Scientist: The target is the FAD assembly factor SdhE from Stenotrophomonas: MDEATELKRIRWRSRRGMRELDRLFDRYLDHAWATAPTAERAVFLRMLDCEDDKLWRWSMGYEECPDVELVALLRKIAAMPA

The starting antibody Fv, with heavy (HC) and light (LC) chains each numbered sequentially, is: VH: QVQLVQSGAEVKKPGSSVKVSCKASGGNLNRHPVSWVRQAPGQGLEWMGWINAFLRKLNYAQKFQGRVIITADESSNTAYMELNSLKSEDTAVYYCAKYTRVSSPQDPDSNLLYMGIWGQGTMVTVSS VL: DIVLTQTPLSLPVSLGDQASISCRSSQSVVFSGGDTLLHWYLQKPGQSPKLLIYKVSNRFSGVPDRFSGSGSGTDFTLKISRVEAEDLGVYFCSQDDYKMIVTFGAGTKLELK

Structure prediction before any mutation:
Amino acid sequence: MDEATELKRIRWRSRRGMRELDRLFDRYLDHAWATAPTAERAVFLRMLDCEDDKLWRWSMGYEECPDVELVALLRKIAAMPA
Amino acid sequence: QVQLVQSGAEVKKPGSSVKVSCKASGGNLNRHPVSWVRQAPGQGLEWMGWINAFLRKLNYAQKFQGRVIITADESSNTAYMELNSLKSEDTAVYYCAKYTRVSSPQDPDSNLLYMGIWGQGTMVTVSS
Amino acid sequence: DIVLTQTPLSLPVSLGDQASISCRSSQSVVFSGGDTLLHWYLQKPGQSPKLLIYKVSNRFSGVPDRFSGSGSGTDFTLKISRVEAEDLGVYFCSQDDYKMIVTFGAGTKLELK
Repeated sequence: MDEATELKRIRWRSRRGMRELDRLFDRYLDHAWATAPTAERAVFLRMLDCEDDKLWRWSMGYEECPDVELVALLRKIAAMPA
Repeated sequence: QVQLVQSGAEVKKPGSSVKVSCKASGGNLNRHPVSWVRQAPGQGLEWMGWINAFLRKLNYAQKFQGRVIITADESSNTAYMELNSLKSEDTAVYYCAKYTRVSSPQDPDSNLLYMGIWGQGTMVTVSS
Repeated sequence: DIVLTQTPLSLPVSLGDQASISCRSSQSVVFSGGDTLLHWYLQKPGQSPKLLIYKVSNRFSGVPDRFSGSGSGTDFTLKISRVEAEDLGVYFCSQDDYKMIVTFGAGTKLELK
């Protein structure tokens, strides 16, 4: 499977129907995925496995995320342009 | 221990704006959200919005959308609330409140955040 | 939007009385995972509000065990087993909704008869 097809599959899997989560995933995929290290891509894929209500609360900072790698990724995404 | 110190009381004319500051000491403001809550004399509490500077997120109460601007300056460890187009009904004490992580024996691993630290309040009086 | 209705709005007591304050929400306040984000604050005269009870029944640090919270669904209660002078003030319930919008009840003033 080539990179373009894999990205389309990941973007399809990232649709949650919550505007804020969909924007969060699109931001990473638009700005970082193509050049991201394998380890960072693995963190992002693990982020996709999180429950939506937990990820929402973590991304808004309403609940502390116990996973330091997810926290670092959320901060990195927050710094990306819209 | 984190403490929140707010700017001093203000007297404003209708149609003007006010900007209240909320400086944290003894900890970092930007990791967790800061809410702004107001209380008109003899009335209850009214949530205005919050900011998370670390995650660059904002949320405003619908009533204040378009009139309130909440910001934070990470370098000065200070949050701000600006309310525009002031009316006499905006006369109130304005509080900042920082979210903190809380745990209990029933839920020792809780990572939820609550408005656990409140500033002293800032009286804003709007009069002609 | 969720509306919180507190009753009574004023509660006159003698020191040593039991006190009971009700908070009713217009909708269920339970999130996925079973958390009920219903909280209680006390505002003593001349002071800022302070967190008293979080998640229905959990006492915040330093809160005496004479305070207890209970409830489920849409009906919640704060109880004080023996009112002391330091308990006088206004009690607010609050909730965080699914979108992290905060709502407060109108308050219940606990005051001496």

All structures and binding changes here are computed predictions, not laboratory measurements.

HC Trp50, in CDR-H2, rests against target Met60 and Tyr62. Does Trp50Leu strengthen, weaken or preserve binding?

Colleague: Weakens it, by this estimate. No reliable binding pose emerges. Leucine probably cannot cover those two side chains as the broad indole ring does.

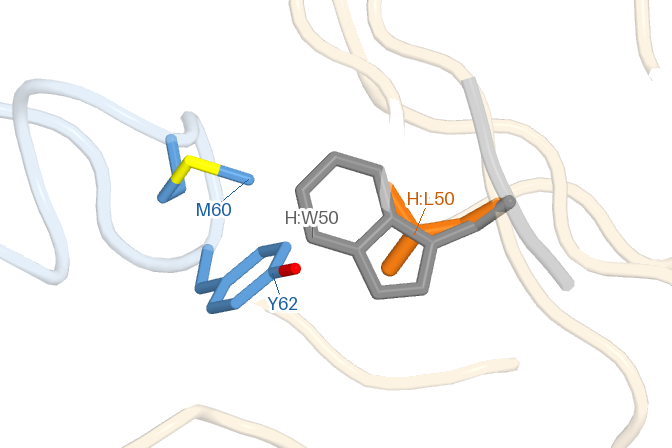
HC Trp50Leu near target Met60 and Tyr62, with the old side chain gray, the new one orange and target residues blue. Only one of the repeated predictions is pictured each time, with dashes for its possible hydrogen bonds; only those that persist from model to model count as bonds in the text.

Scientist: LC Met100, in CDR-L3, touches target Trp56, Arg57 and Tyr62. Is HC Trp50Phe + LC Met100Asp favourable?

Colleague: No, it is predicted to be unfavourable, and the pose is uncertain. A smaller ring or a charge among aromatic residues could be responsible, but the two effects can't be separated.

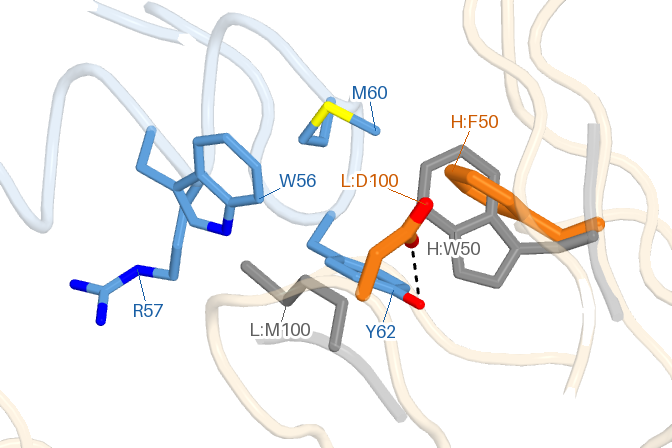
HC Trp50Phe + LC Met100Asp near target Trp56, Arg57, Met60 and Tyr62.

Scientist: HC Asn111, in CDR-H3, touches target Glu63 and Glu64, with a backbone-to-backbone hydrogen bond to the latter. If I introduce Asn111Arg, does binding go down?

Colleague: No, predicted binding goes up, making this the best design so far. Arginine keeps those contacts, reaches target Pro66 and forms a salt bridge with Glu64, although LC Met100 leaves target Trp56. A positive charge probably suits this acidic loop.

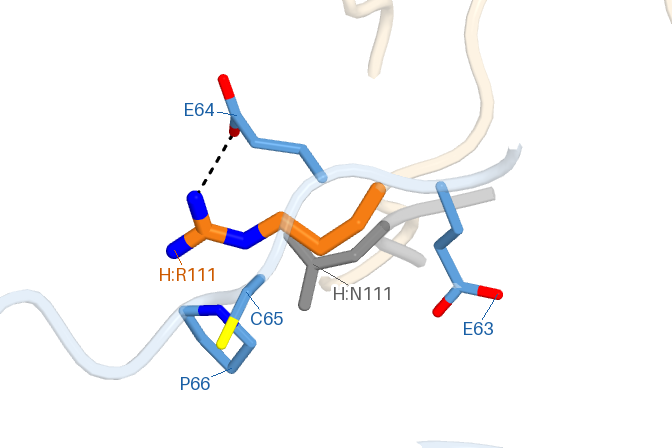
HC Asn111Arg beside target Glu63, Glu64 and Pro66.

Scientist: In that design, HC Leu112 lies against target Glu63. What is your estimate for Leu112Arg?

Colleague: Predicted binding is about the same, so leucine stays. Target Glu63 loses its contacts with HC positions 111 and 112, and LC Phe31 loses target Arg57. The new arginine sits near that same Arg57, so repulsion may offset any attraction to the acidic loop.

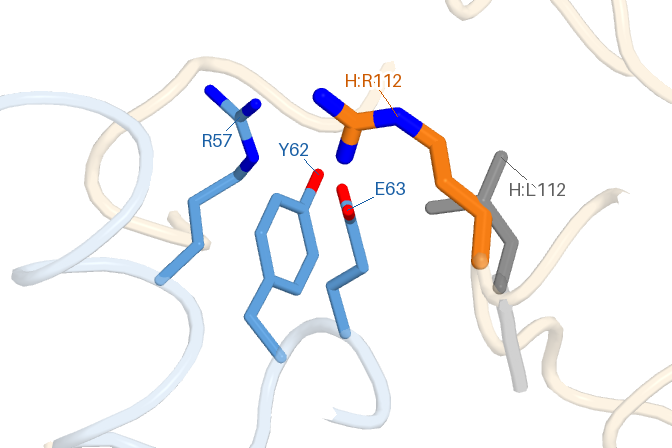
HC Leu112Arg near target Arg57, Tyr62 and Glu63.

Scientist: HC Leu55, in CDR-H2, contacts target Leu74. Is Leu55Asp a favourable change?

Colleague: No, strongly unfavourable in the prediction, with no dependable pose. A carboxylate would probably shed water at this nonpolar patch without finding a partner in return.

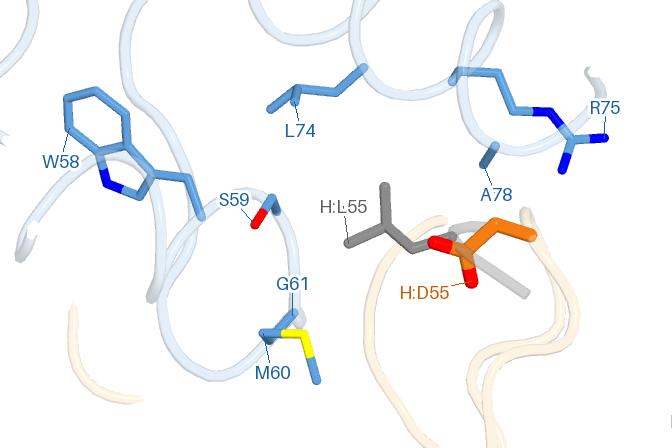
HC Leu55Asp, laid onto the earlier design's pose, near target Met60, Gly61 and Leu74.

Scientist: HC Phe54 lies against Val71 and Arg75 on a target helix, and its backbone hydrogen-bonds to that arginine. Does binding fall with Phe54Leu?

Colleague: Yes, modelled binding drops sharply, and the antibody can't be placed with confidence. Leucine is also hydrophobic, so the ring's size or flat face seems to matter.

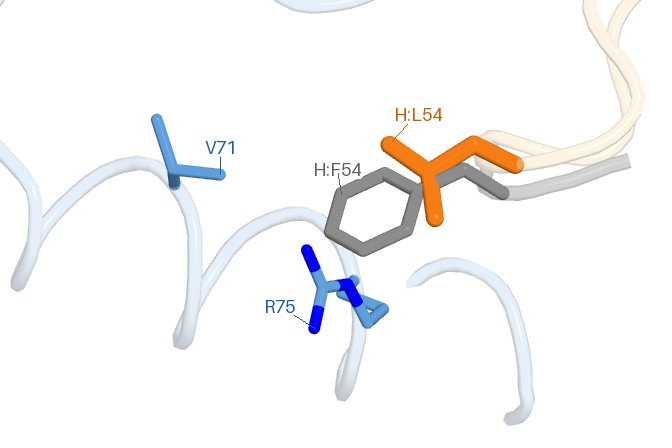
HC Phe54Leu beside target Val71 and Arg75.

Scientist: HC Arg111 touches target Glu63, Glu64 and Pro66. Does Arg111Leu strengthen, weaken or preserve binding?

Colleague: Weakens it, by this estimate. Leucine keeps the packing and the backbone hydrogen bond but loses the salt bridge to target Glu64, suggesting that the charge itself contributes.

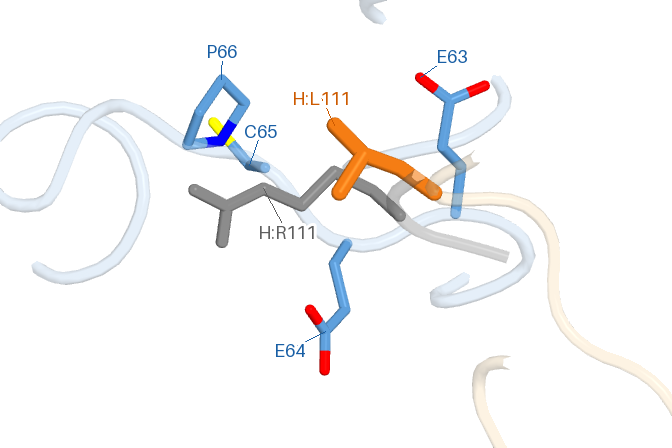
HC Arg111Leu beside target Glu63, Glu64 and Pro66.

Scientist: Neither HC Gln106, in CDR-H3, nor LC Thr36, in CDR-L1, steadily contacts the target. Is HC Gln106Asn + LC Thr36Ile favourable?

Colleague: Yes, the prediction is favourable, and both join HC Arg111 in the best design so far. Neither new residue makes steady contact, but LC Ser32 gains a hydrogen bond to target Arg57, and LC Met100 now touches target Trp56 and Met60. The loops may settle differently, though neither mutation can be credited alone.

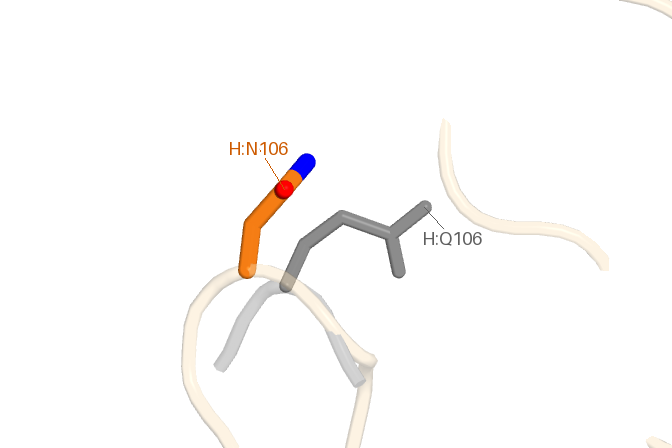
HC Gln106Asn, with the old binder laid onto the new pose and no target residue close enough to draw.

Scientist: HC Leu55 still touches target Leu74. If I introduce Leu55Val, does binding go down?

Colleague: Yes, it is predicted to drop. Valine touches target Met60 instead, and is probably too short to reach Leu74.

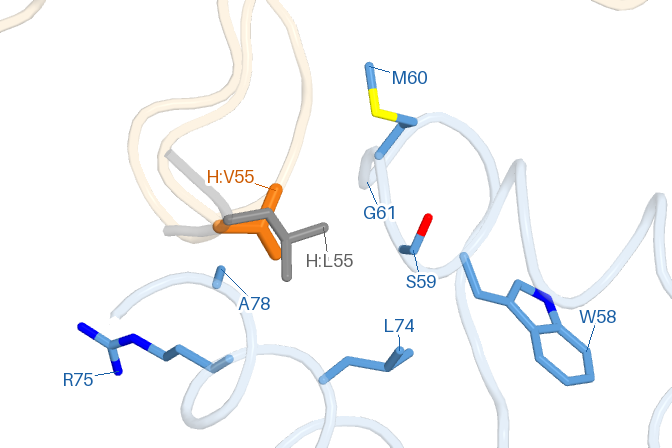
HC Leu55Val near target Met60, Gly61 and Leu74.

Scientist: HC Arg111 now contacts target Glu64 and Pro66, with its salt bridge intact. How do you expect the reversal, Arg111Asn, to affect binding?

Colleague: It weakens it, by this estimate. Asparagine keeps the backbone bond and touches target Glu63 and Glu64, but the salt bridge and Pro66 contact go, and LC Met100 loses target Trp56. This step again points to a long, positive side chain.

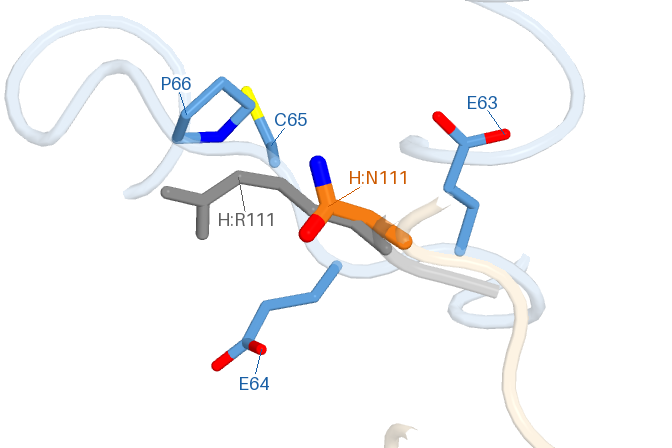
HC Arg111Asn beside target Glu63, Glu64 and Pro66.

Scientist: Back at HC Leu55, against target Leu74, is Leu55Phe favourable?

Colleague: Yes, strongly favourable in the prediction, and it becomes part of the best design so far. Phenylalanine touches both target Leu74 and Gly61. HC Asn52 also regains a hydrogen bond to the target's Met60 backbone, and HC Leu113 adds contact with target Glu64. The ring probably fills the space between helix and loop better than leucine, valine or aspartate.

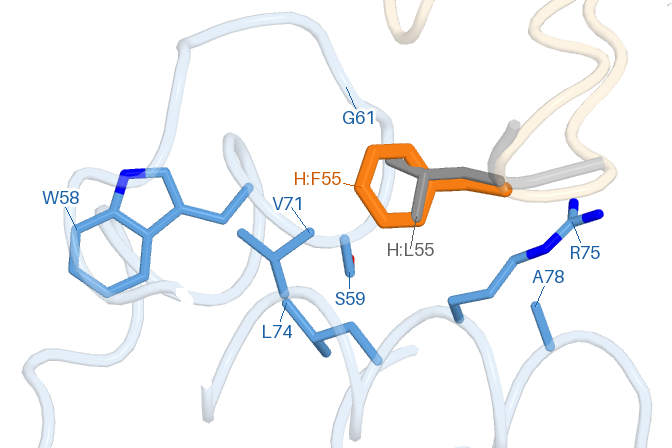
HC Leu55Phe near target Gly61, Val71 and Leu74.

Scientist: HC Pro33, in CDR-H1, sits against target Gly61. Does Pro33Glu lower binding?

Colleague: Yes, computed binding falls steeply, leaving no trustworthy pose. Glycine allows a close approach, where a longer, charged residue probably fits poorly. Losing proline's rigidity may also hurt.

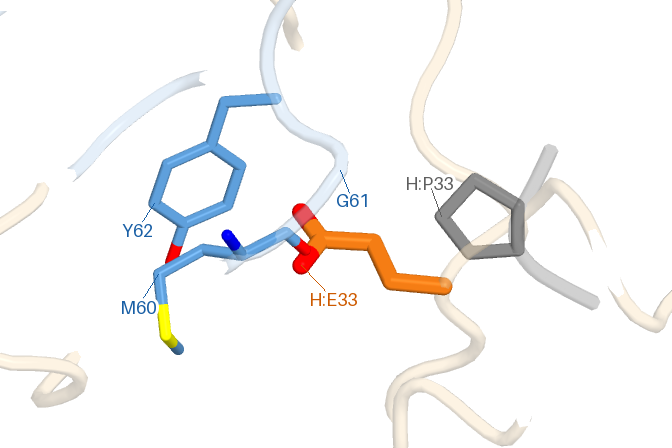
HC Pro33Glu near target Met60, Gly61 and Tyr62.

Scientist: HC Leu113, in CDR-H3, lies along target Tyr62, Glu63 and Glu64, bonding backbone to backbone with Tyr62. Does Leu113Tyr strengthen, weaken or preserve binding?

Colleague: Weakens it greatly, by this estimate. Tyrosine keeps those contacts and adds target Gly61, but HC His32 loses its hydrogen bond to target Glu64, and HC Leu112 loses target Arg57. The extra bulk may displace its neighbours.

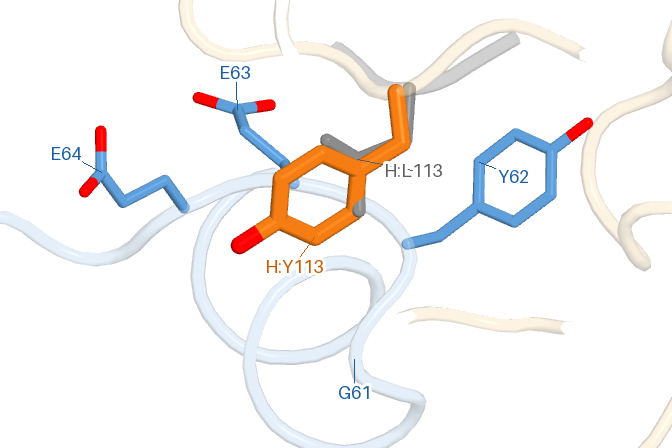
HC Leu113Tyr beside target Gly61, Tyr62, Glu63 and Glu64.

Scientist: Suppose I pair that mutation with one at HC Asn52, which hydrogen-bonds to the target's Met60 backbone. Is HC Asn52Leu + HC Leu113Tyr favourable?

Colleague: No, it is predicted to be far worse than the best design so far. HC Leu52 touches target Met60 without the hydrogen bond, while HC Tyr113 keeps the old leucine's contacts. HC Phe55 trades target Gly61 for Ser59, HC Trp50 loses target Tyr62, and HC His32 loses its bond to target Glu64. The tyrosine is already harmful alone, so this step doesn't reveal the cost of Asn52Leu.

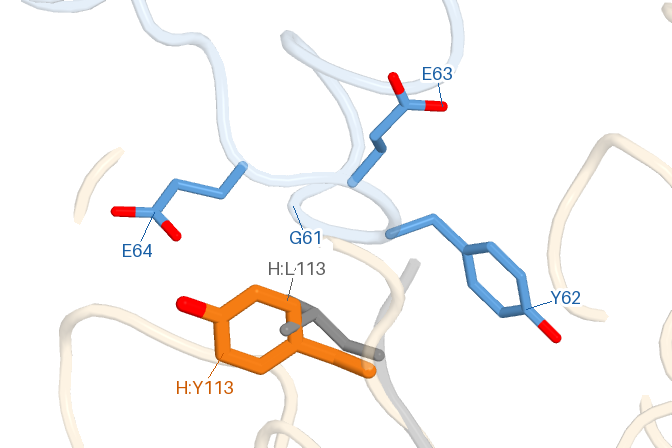
HC Leu113Tyr in the double mutant, beside target Gly61, Tyr62, Glu63 and Glu64.

Scientist: If I change only that hydrogen-bonding residue, with HC Asn52Val, does binding go down?

Colleague: Yes, predicted binding drops a long way. Valine only grazes target Met60 and Gly61, HC Trp50 loses target Tyr62, and HC Leu113 loses target Glu64. Asparagine's hydrogen bond probably helps align the surrounding contacts.

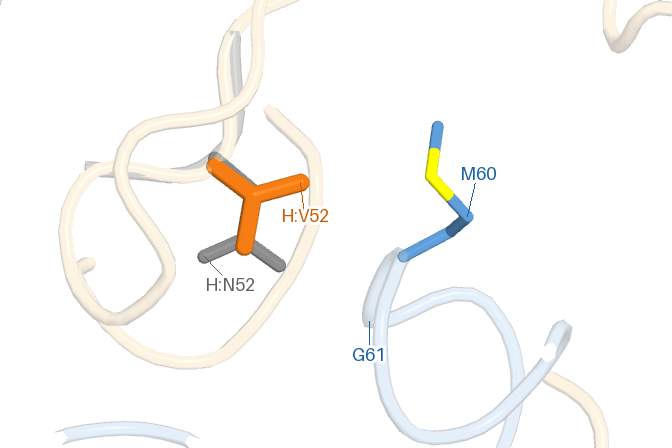
HC Asn52Val beside target Met60 and Gly61.

Scientist: Which design is best overall?

Colleague: The one with HC Leu55Phe + HC Gln106Asn + HC Asn111Arg + LC Thr36Ile. Its interface is modelled with confidence, and it is predicted to bind far better than the start: VH: QVQLVQSGAEVKKPGSSVKVSCKASGGNLNRHPVSWVRQAPGQGLEWMGWINAFFRKLNYAQKFQGRVIITADESSNTAYMELNSLKSEDTAVYYCAKYTRVSSPNDPDSRLLYMGIWGQGTMVTVSS VL: DIVLTQTPLSLPVSLGDQASISCRSSQSVVFSGGDILLHWYLQKPGQSPKLLIYKVSNRFSGVPDRFSGSGSGTDFTLKISRVEAEDLGVYFCSQDDYKMIVTFGAGTKLELK

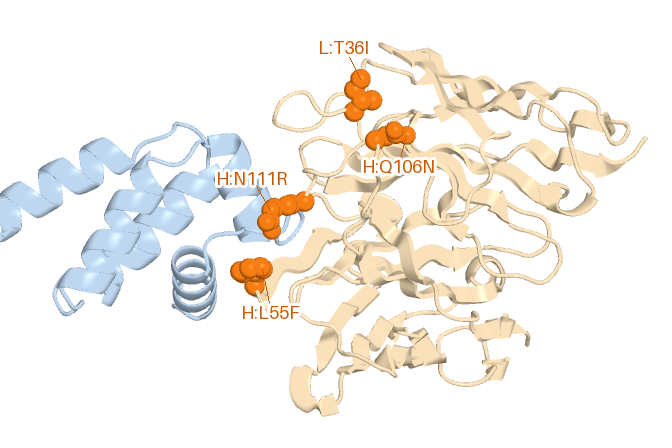
The final complex, with the target pale blue, the binder pale orange and side chains that differ from the start as orange spheres.

Scientist: What does this target want from a binder?

Colleague: The predictions favour a close fit around target Met60 to Glu64 and the helix bearing Val71, Leu74 and Arg75. That means aromatic residues in CDR-H2: HC Trp50 on target Met60 and Tyr62, HC Phe54 on target Val71 and Arg75, and HC Phe55 between target Gly61 and Leu74. Along the target loop, they favour compact HC Pro33, hydrogen-bonding HC Asn52 and medium-sized, nonpolar HC Leu113.

Beside the target's glutamates, arginine does best of the residues tried at HC 111, although in the final model only HC Arg101 forms a salt bridge with target Glu64. The light chain covers target Asp53, Trp56, Arg57 and Tyr62, apparently with indirect help from HC Gln106Asn + LC Thr36Ile.

The predictions argue against acidic residues at HC 33 or 55, smaller aliphatic residues at HC 50, 54 or 55, a nonpolar residue at HC 52, and tyrosine's bulk at HC 113.